Interviewer: The target is the double-stranded RNA-binding domain of ribonuclease 3 from Shewanella putrefaciens: DAKTLLQEYLQGLKKPLPDYQVINIEGDAHDQTFTVECRIEDLSQSVIGVASSRRKAEQIAAAQVLELLKK

The starting design is a 90-residue minibinder: SRFRRKFLRAARSGNLRRVIRLIVRQVRRIQRLKREKGGEARDQAERMMDDLQRSAAAAAKIEIEVQAAVKAGKIPAEAVGLDEEDDDDQ

The two are predicted to dock like this:
């Protein structure tokens, strides 16, 4: 899963782990939308994930960060 | 879509506060639409969510490219985040 891969990638480079923050939750308890930002030391800007659960939103954000770093 | 154009422009300018604000507003619109009766409203909400997710993925790539261009001297650092409000387009 992307969160784990991103953590392992950063640990291999001796860098701080990612910081995930939920910045918005909308909707009813059974139909919510989470907006999550993923911050890492290498990027001055956050990467945003949007999904139906916190975990999914974090995975989306982590996958995008990992793809951009492994270039 | 009109949302996607505004959103990607904010990402290209490096205006992260505006990017986040646009996401939150769009999520709120989607949630309001989900509360309306009818399959049409639900279909529209699903299309809006798909567009939002694709736009957010594209924006992440653009934001990294903007920073790389600043470091390479292709864009002045002072130009980042300077896009203006353009919500007058509907």
């Amino acid at each position: 899963d992307a969160k784990t891969l991103l953590q392992e990638y950063l640990q291999g480079l001796k860098k701080p782990l990612p910081d995930y923050q939920v910045i918005n939750i909308e909707g009813d308890a059974h139909d919510q939308t989470f907006t999550v930002e993923c911050r890492i030391e290498d990027l001055s800007q956050s990467v945003i994930g949007v999904a139906s659960s916190r975990r999914k939103a974090e995975q989306i954000a982590a996958a995008q960060v990992l793809e951009l770093l492994k270039k | 879509s009109r949302f996607r154009r505004k959103f990607l422009r904010a990402a290209r300018s490096g205006n992260l506060r505006r990017v986040i604000r646009l996401i939150v507003r769009q999520v709120r619109r989607i949630q309001r639409l989900k509360r309306e009766k009818g399959g049409e409203a639900r279909d529209q909400a699903e299309r809006m969510m798909d567009d939002l997710q694709r736009s957010a993925a594209a924006a992440a790539k653009i934001e990294i490219e903007v920073q790389a261009a600043v470091k390479a001297g292709k864009i002045p650092a002072e130009a980042v985040g300077l896009d203006e409000e353009d919500d007058d387009d509907q």

Where do they meet?

Designer: The binder's second and third helices lie across the target's strands, including hydrophobic Ile48 and Val50. They also reach the target's acidic Glu26 and Asp31, its polar loop from Ser44 to Ser46, and Leu68 on a helix. All structures and binding changes here are computed predictions, not observations.

Interviewer: Call the best design so far the template. What does V27H do to it?

Designer: It brings a large predicted loss. The binder's Val27, on helix 2, rests against target Glu26 and Thr33. The mutant cannot be placed reliably, so I can only infer that histidine is too bulky or polar there.

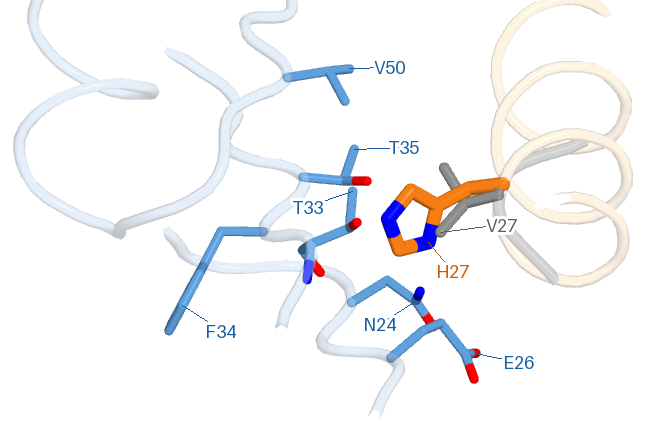
V27H overlaid on the template's pose, with the old side chain gray, the new one orange, and target residues including Glu26 and Thr33 blue. In every panel, a dashed line is a polar contact in that particular model; the description keeps to bonds found in a majority of the models.

Interviewer: And K34Y with E63D?

Designer: That mutant is far inferior by the score. Tyrosine cannot keep Lys34's salt bridge to target Asp31, and aspartate shortens the side chain touching target Gln45. With two edits and no dependable pose, I cannot apportion the blame.

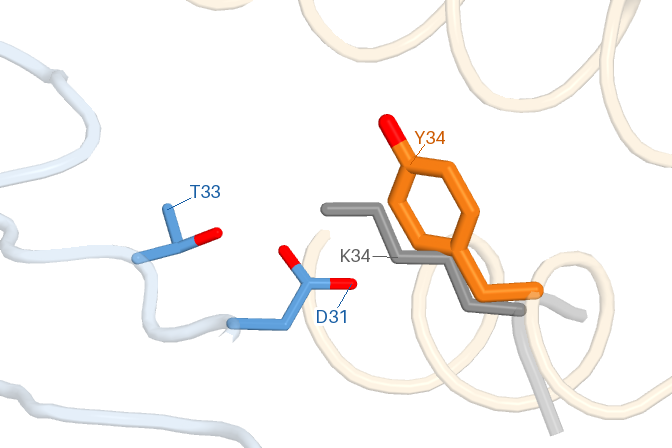
K34Y overlaid on the template's pose, beside target Asp31 and Thr33.

Interviewer: What about A57Y, on helix 3?

Designer: It is predicted to be neutral. Alanine only grazes target Gln64, while tyrosine lies against Gln64, Glu67 and Leu68. The contacts don't explain why that extra surface earns nothing.

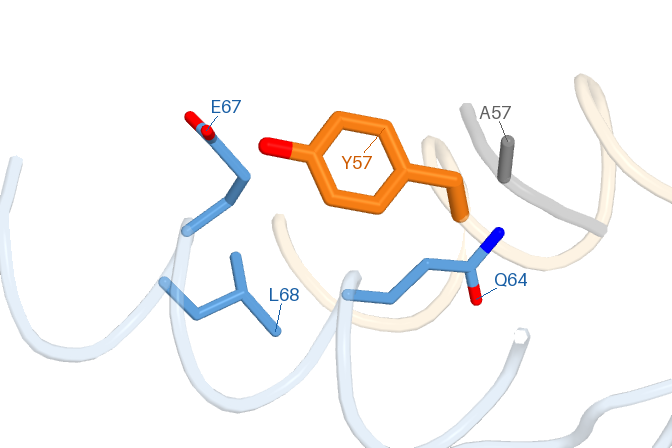
A57Y with target Gln64, Glu67 and Leu68.

Interviewer: And next door, A56I?

Designer: A predicted gain, and it becomes the template. Alanine hardly reaches target Ile48, whereas isoleucine packs against it, probably burying more hydrophobic surface. The binder's Gln31 and Ala60 also gain packing on target Thr33 and Leu68, respectively.

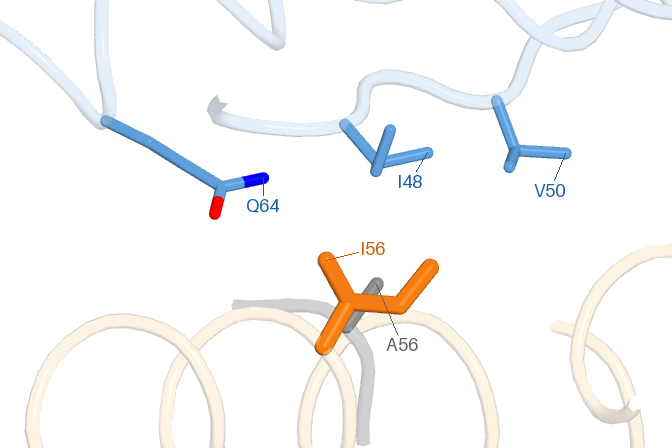
A56I with target Ile48, Val50 and Gln64.

Interviewer: How does Q31R with A45I fare?

Designer: It ties with the template by the score. Arginine keeps glutamine's hydrogen bonds to target Thr33 and the Asp31 backbone and adds a salt bridge to Asp31, but loses packing on Gly27 and Thr33, perhaps an even trade. Binder position 45 makes no lasting target contact with either side chain.

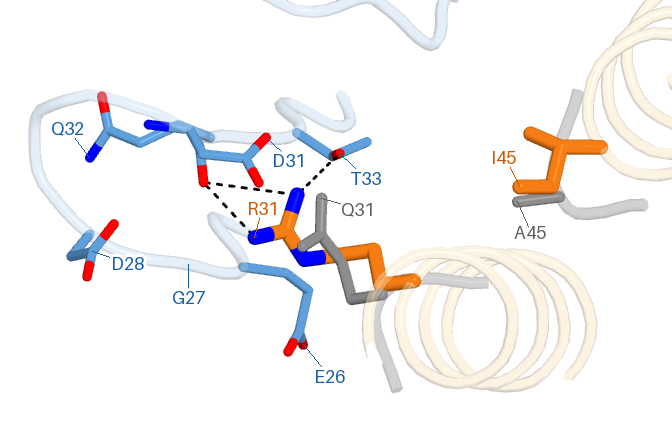
Q31R and A45I, with target residues including Glu26, Asp31 and Thr33.

Interviewer: What happens with M49D?

Designer: It is predicted to diminish binding sharply. The binder's Met49 reaches from helix 3 to target Val50, while aspartate holds no steady contact. A short, charged side chain seems a poor partner for that hydrophobic spot.

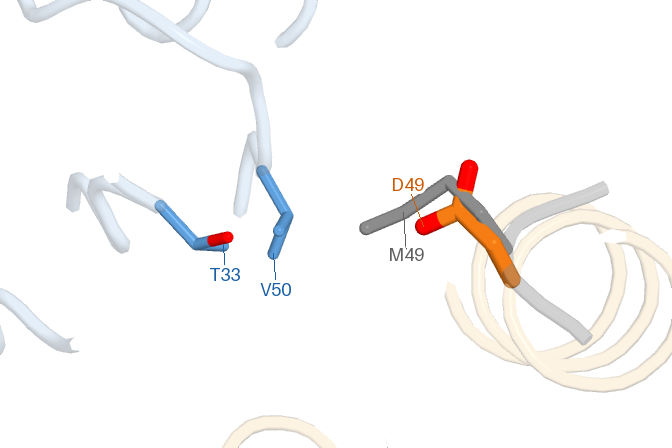
M49D with target Thr33 and Val50.

Interviewer: And V24I together with K61E?

Designer: The pair is predicted to be beneficial, and both edits enter the template. Binder position 24 touches target Asn24 either way. Lys61 only brushes target Leu68, whereas glutamate settles against it and forms a salt bridge with target Lys71. That charge pairing is a plausible cause, though this mutant alone cannot separate the edits.

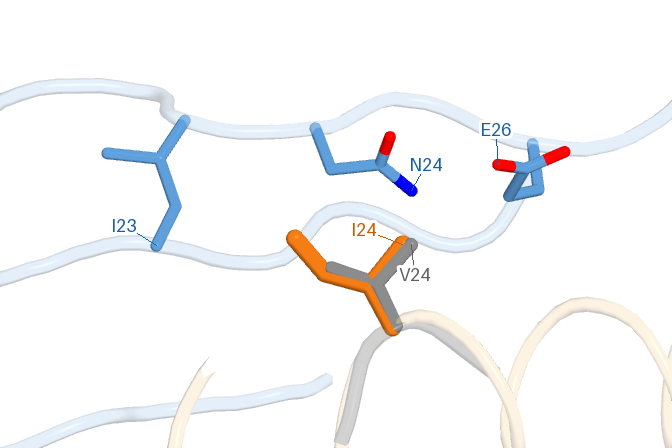
V24I with target Ile23, Asn24 and Glu26.

Interviewer: What does L16H do, on helix 2?

Designer: It is predicted to boost binding and is carried forward. Histidine keeps leucine's contact with target Gln45 and adds hydrogen bonds to the side chain and backbone of Ser46, which suggests this loop suits a polar partner. Elsewhere, binder Arg42 gains a salt bridge to target Asp31, while binder Glu63 leaves Gln45.

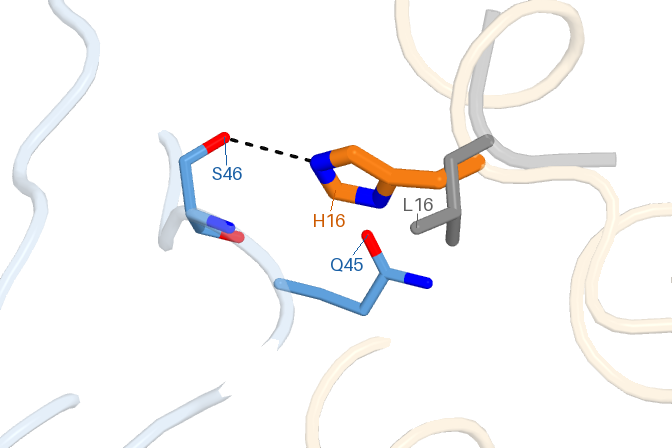
L16H with target Gln45 and Ser46.

Interviewer: How about G14Y with K34E?

Designer: That is predicted to be strongly deleterious. Tyr14, in a binder loop, makes hydrogen bonds to target Ser44 and Gln45, where glycine had scant contact. But Glu34 puts a negative charge beside target Asp31, and the salt bridges from binder Lys34 and Arg42 both go. Repulsion is the likely problem.

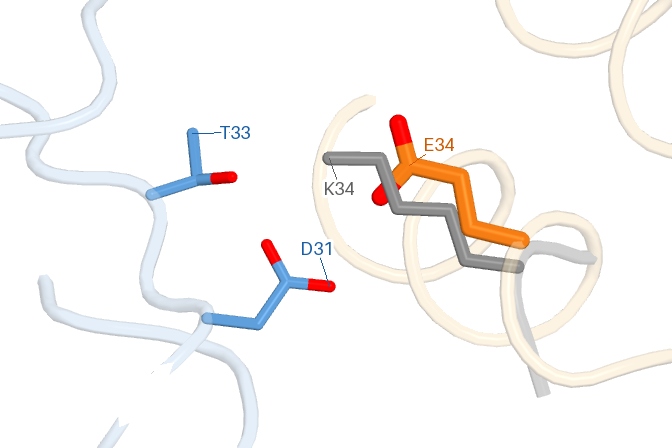
K34E with target Asp31 and Thr33.

Interviewer: And I20H with M49V?

Designer: A predicted loss. His20 still touches target Ile48, but offers it a more polar surface, and Val49 no longer reaches target Val50. Binder Leu52 picks up Val50 as Ile56 loses it, and His16 loses its bond to the target's Ser46 backbone. Either edit could be responsible.

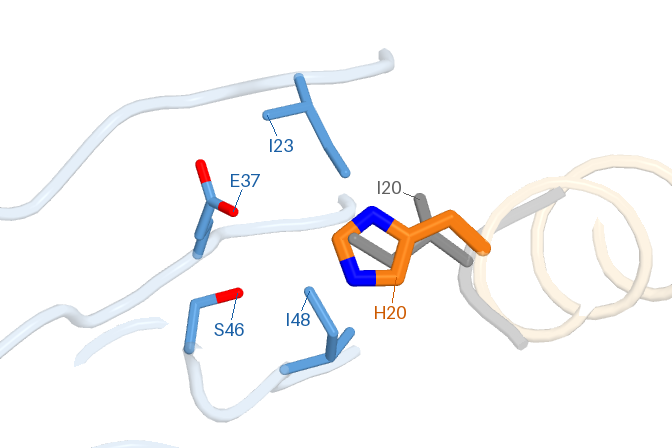
I20H with target Ile23, Glu37, Ser46 and Ile48.

Interviewer: What does G14Y do alone?

Designer: It is predicted to be neutral, so the template keeps glycine. Tyrosine rests on target Gln45 and binder Gln67 gains hydrogen bonds to target Ser44, while Arg42's salt bridge goes. This points to K34E as the damaging half of the earlier pair.

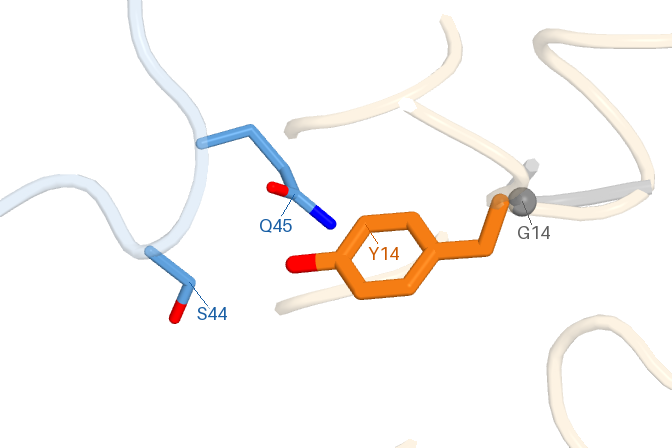
G14Y with target Ser44 and Gln45.

Interviewer: What about Q31Y with I64M?

Designer: The score is about unchanged. Tyr31 keeps the packing on target Glu26 and Gly27 but gives up glutamine's hydrogen bonds. Met64 touches target Leu43 in addition to Leu68. The edits may offset each other, or both may matter little.

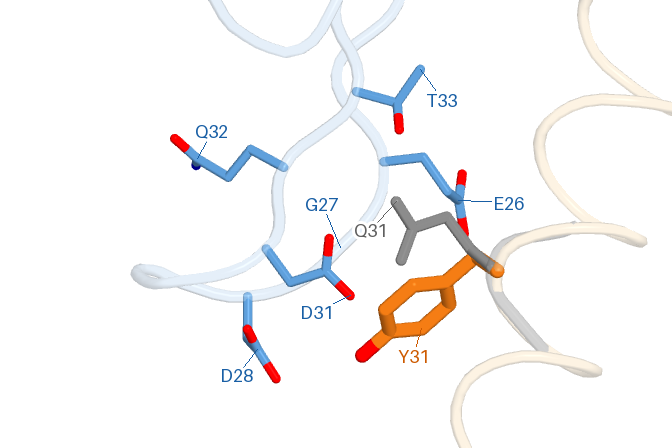
Q31Y with target residues including Glu26, Gly27 and Thr33.

Interviewer: And H16Q with I24T?

Designer: This mutant is inferior by the score. Gln16 makes the same kinds of contact as histidine with target Gln45 and Ser46, and Thr24 still touches target Asn24. The contacts don't account for the drop, and neither edit is isolated.

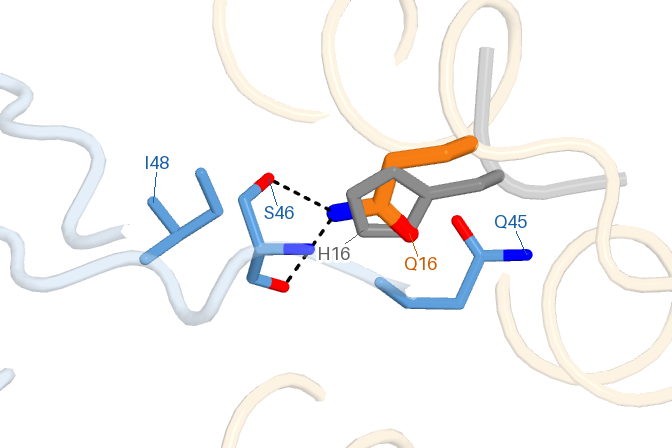
H16Q with target Gln45, Ser46 and Ile48.

Interviewer: What if I24V restores the starting valine?

Designer: No appreciable change is predicted, and the template keeps Ile24. Both side chains lie against target Asn24. The extra methyl group seems dispensable, which suggests K61E supplied the gain when it came with V24I.

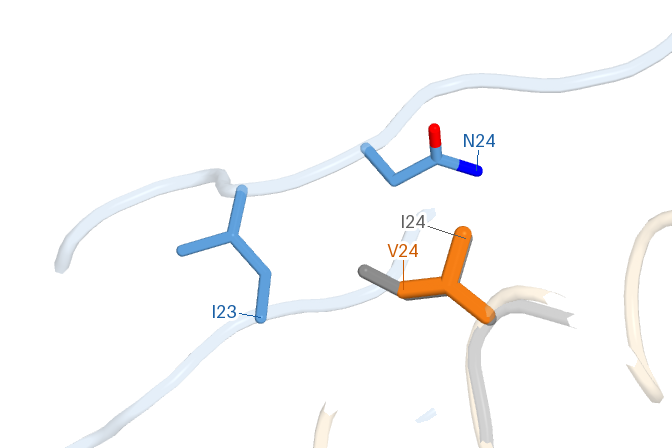
I24V with target Ile23 and Asn24.

Interviewer: And I24V combined with Q31R?

Designer: Level with the template by the score. Val24 keeps its contact with target Asn24, and Arg31 again forms a salt bridge with target Asp31. Binder Arg42 loses its own, so one arginine may simply replace the other.

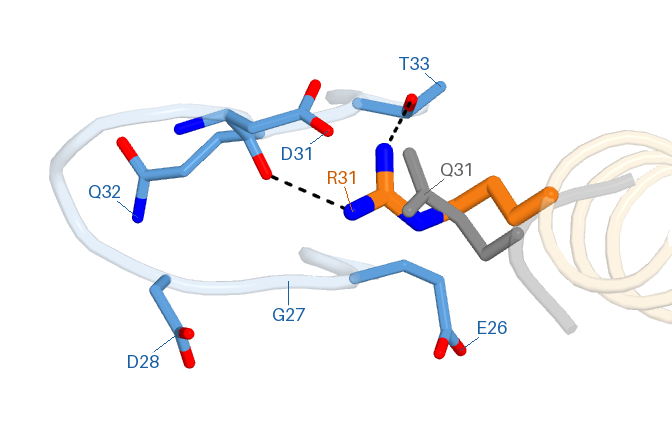
Q31R with target residues including Glu26, Asp31 and Thr33.

Interviewer: What does R28Q do?

Designer: It is predicted to be neutral. On helix 2, glutamine replaces arginine's salt bridge to target Glu26 with a hydrogen bond and keeps the packing, which apparently suffices. Binder Arg42's bridge also disappears without evident cost.

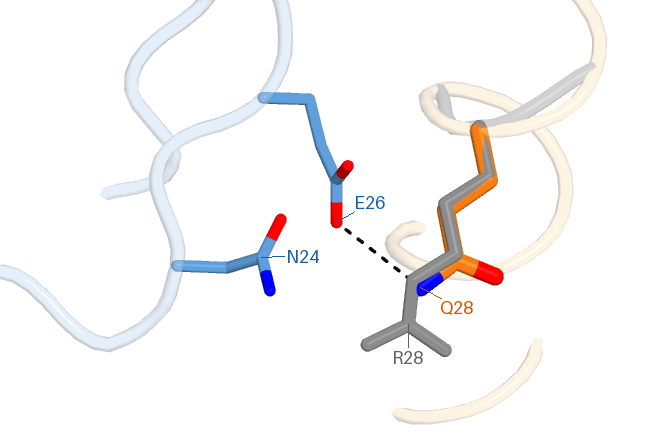
R28Q with target Asn24 and Glu26.

Interviewer: Which design comes out best overall?

Designer: The template carrying L16H, V24I, A56I and K61E. It is far superior to the start by the score, and its interface is predicted with confidence.

Its sequence is: SRFRRKFLRAARSGNHRRVIRLIIRQVRRIQRLKREKGGEARDQAERMMDDLQRSIAAAAEIEIEVQAAVKAGKIPAEAVGLDEEDDDDQ

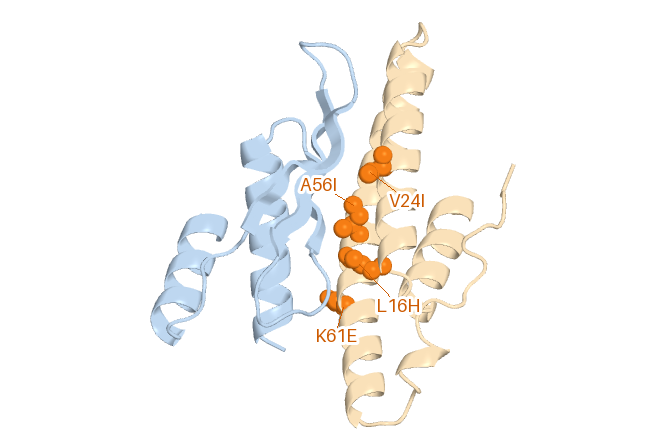
The final complex, with the target pale blue, the binder pale orange, and the side chains from L16H, V24I, A56I and K61E as orange spheres.

Interviewer: So what does this target want from a binder?

Designer: The predictions favor a hydrophobic center, with binder Ile20, Ile23, Met49 and Ile56 covering target Ile48 and Val50, and binder Ala60 and Ile64 against target Leu68. Position 56 does better with isoleucine than alanine, position 49 appears to need a long nonpolar side chain, and position 27 prefers compact valine to histidine.

Around that center, they favor matched polar partners: binder His16 hydrogen bonding to target Ser46, a positive Lys34 by target Asp31, and probably a negative Glu61 by target Lys71. Binder positions 14, 28, 31 and 57 look more tolerant, and position 24 takes valine or isoleucine.

They argue against histidine at 27, aspartate at 49 and, on the evidence of paired edits, giving up the positive charge at 34. Extra contact alone, as with tyrosine at 14 or 57, is not enough for a predicted gain.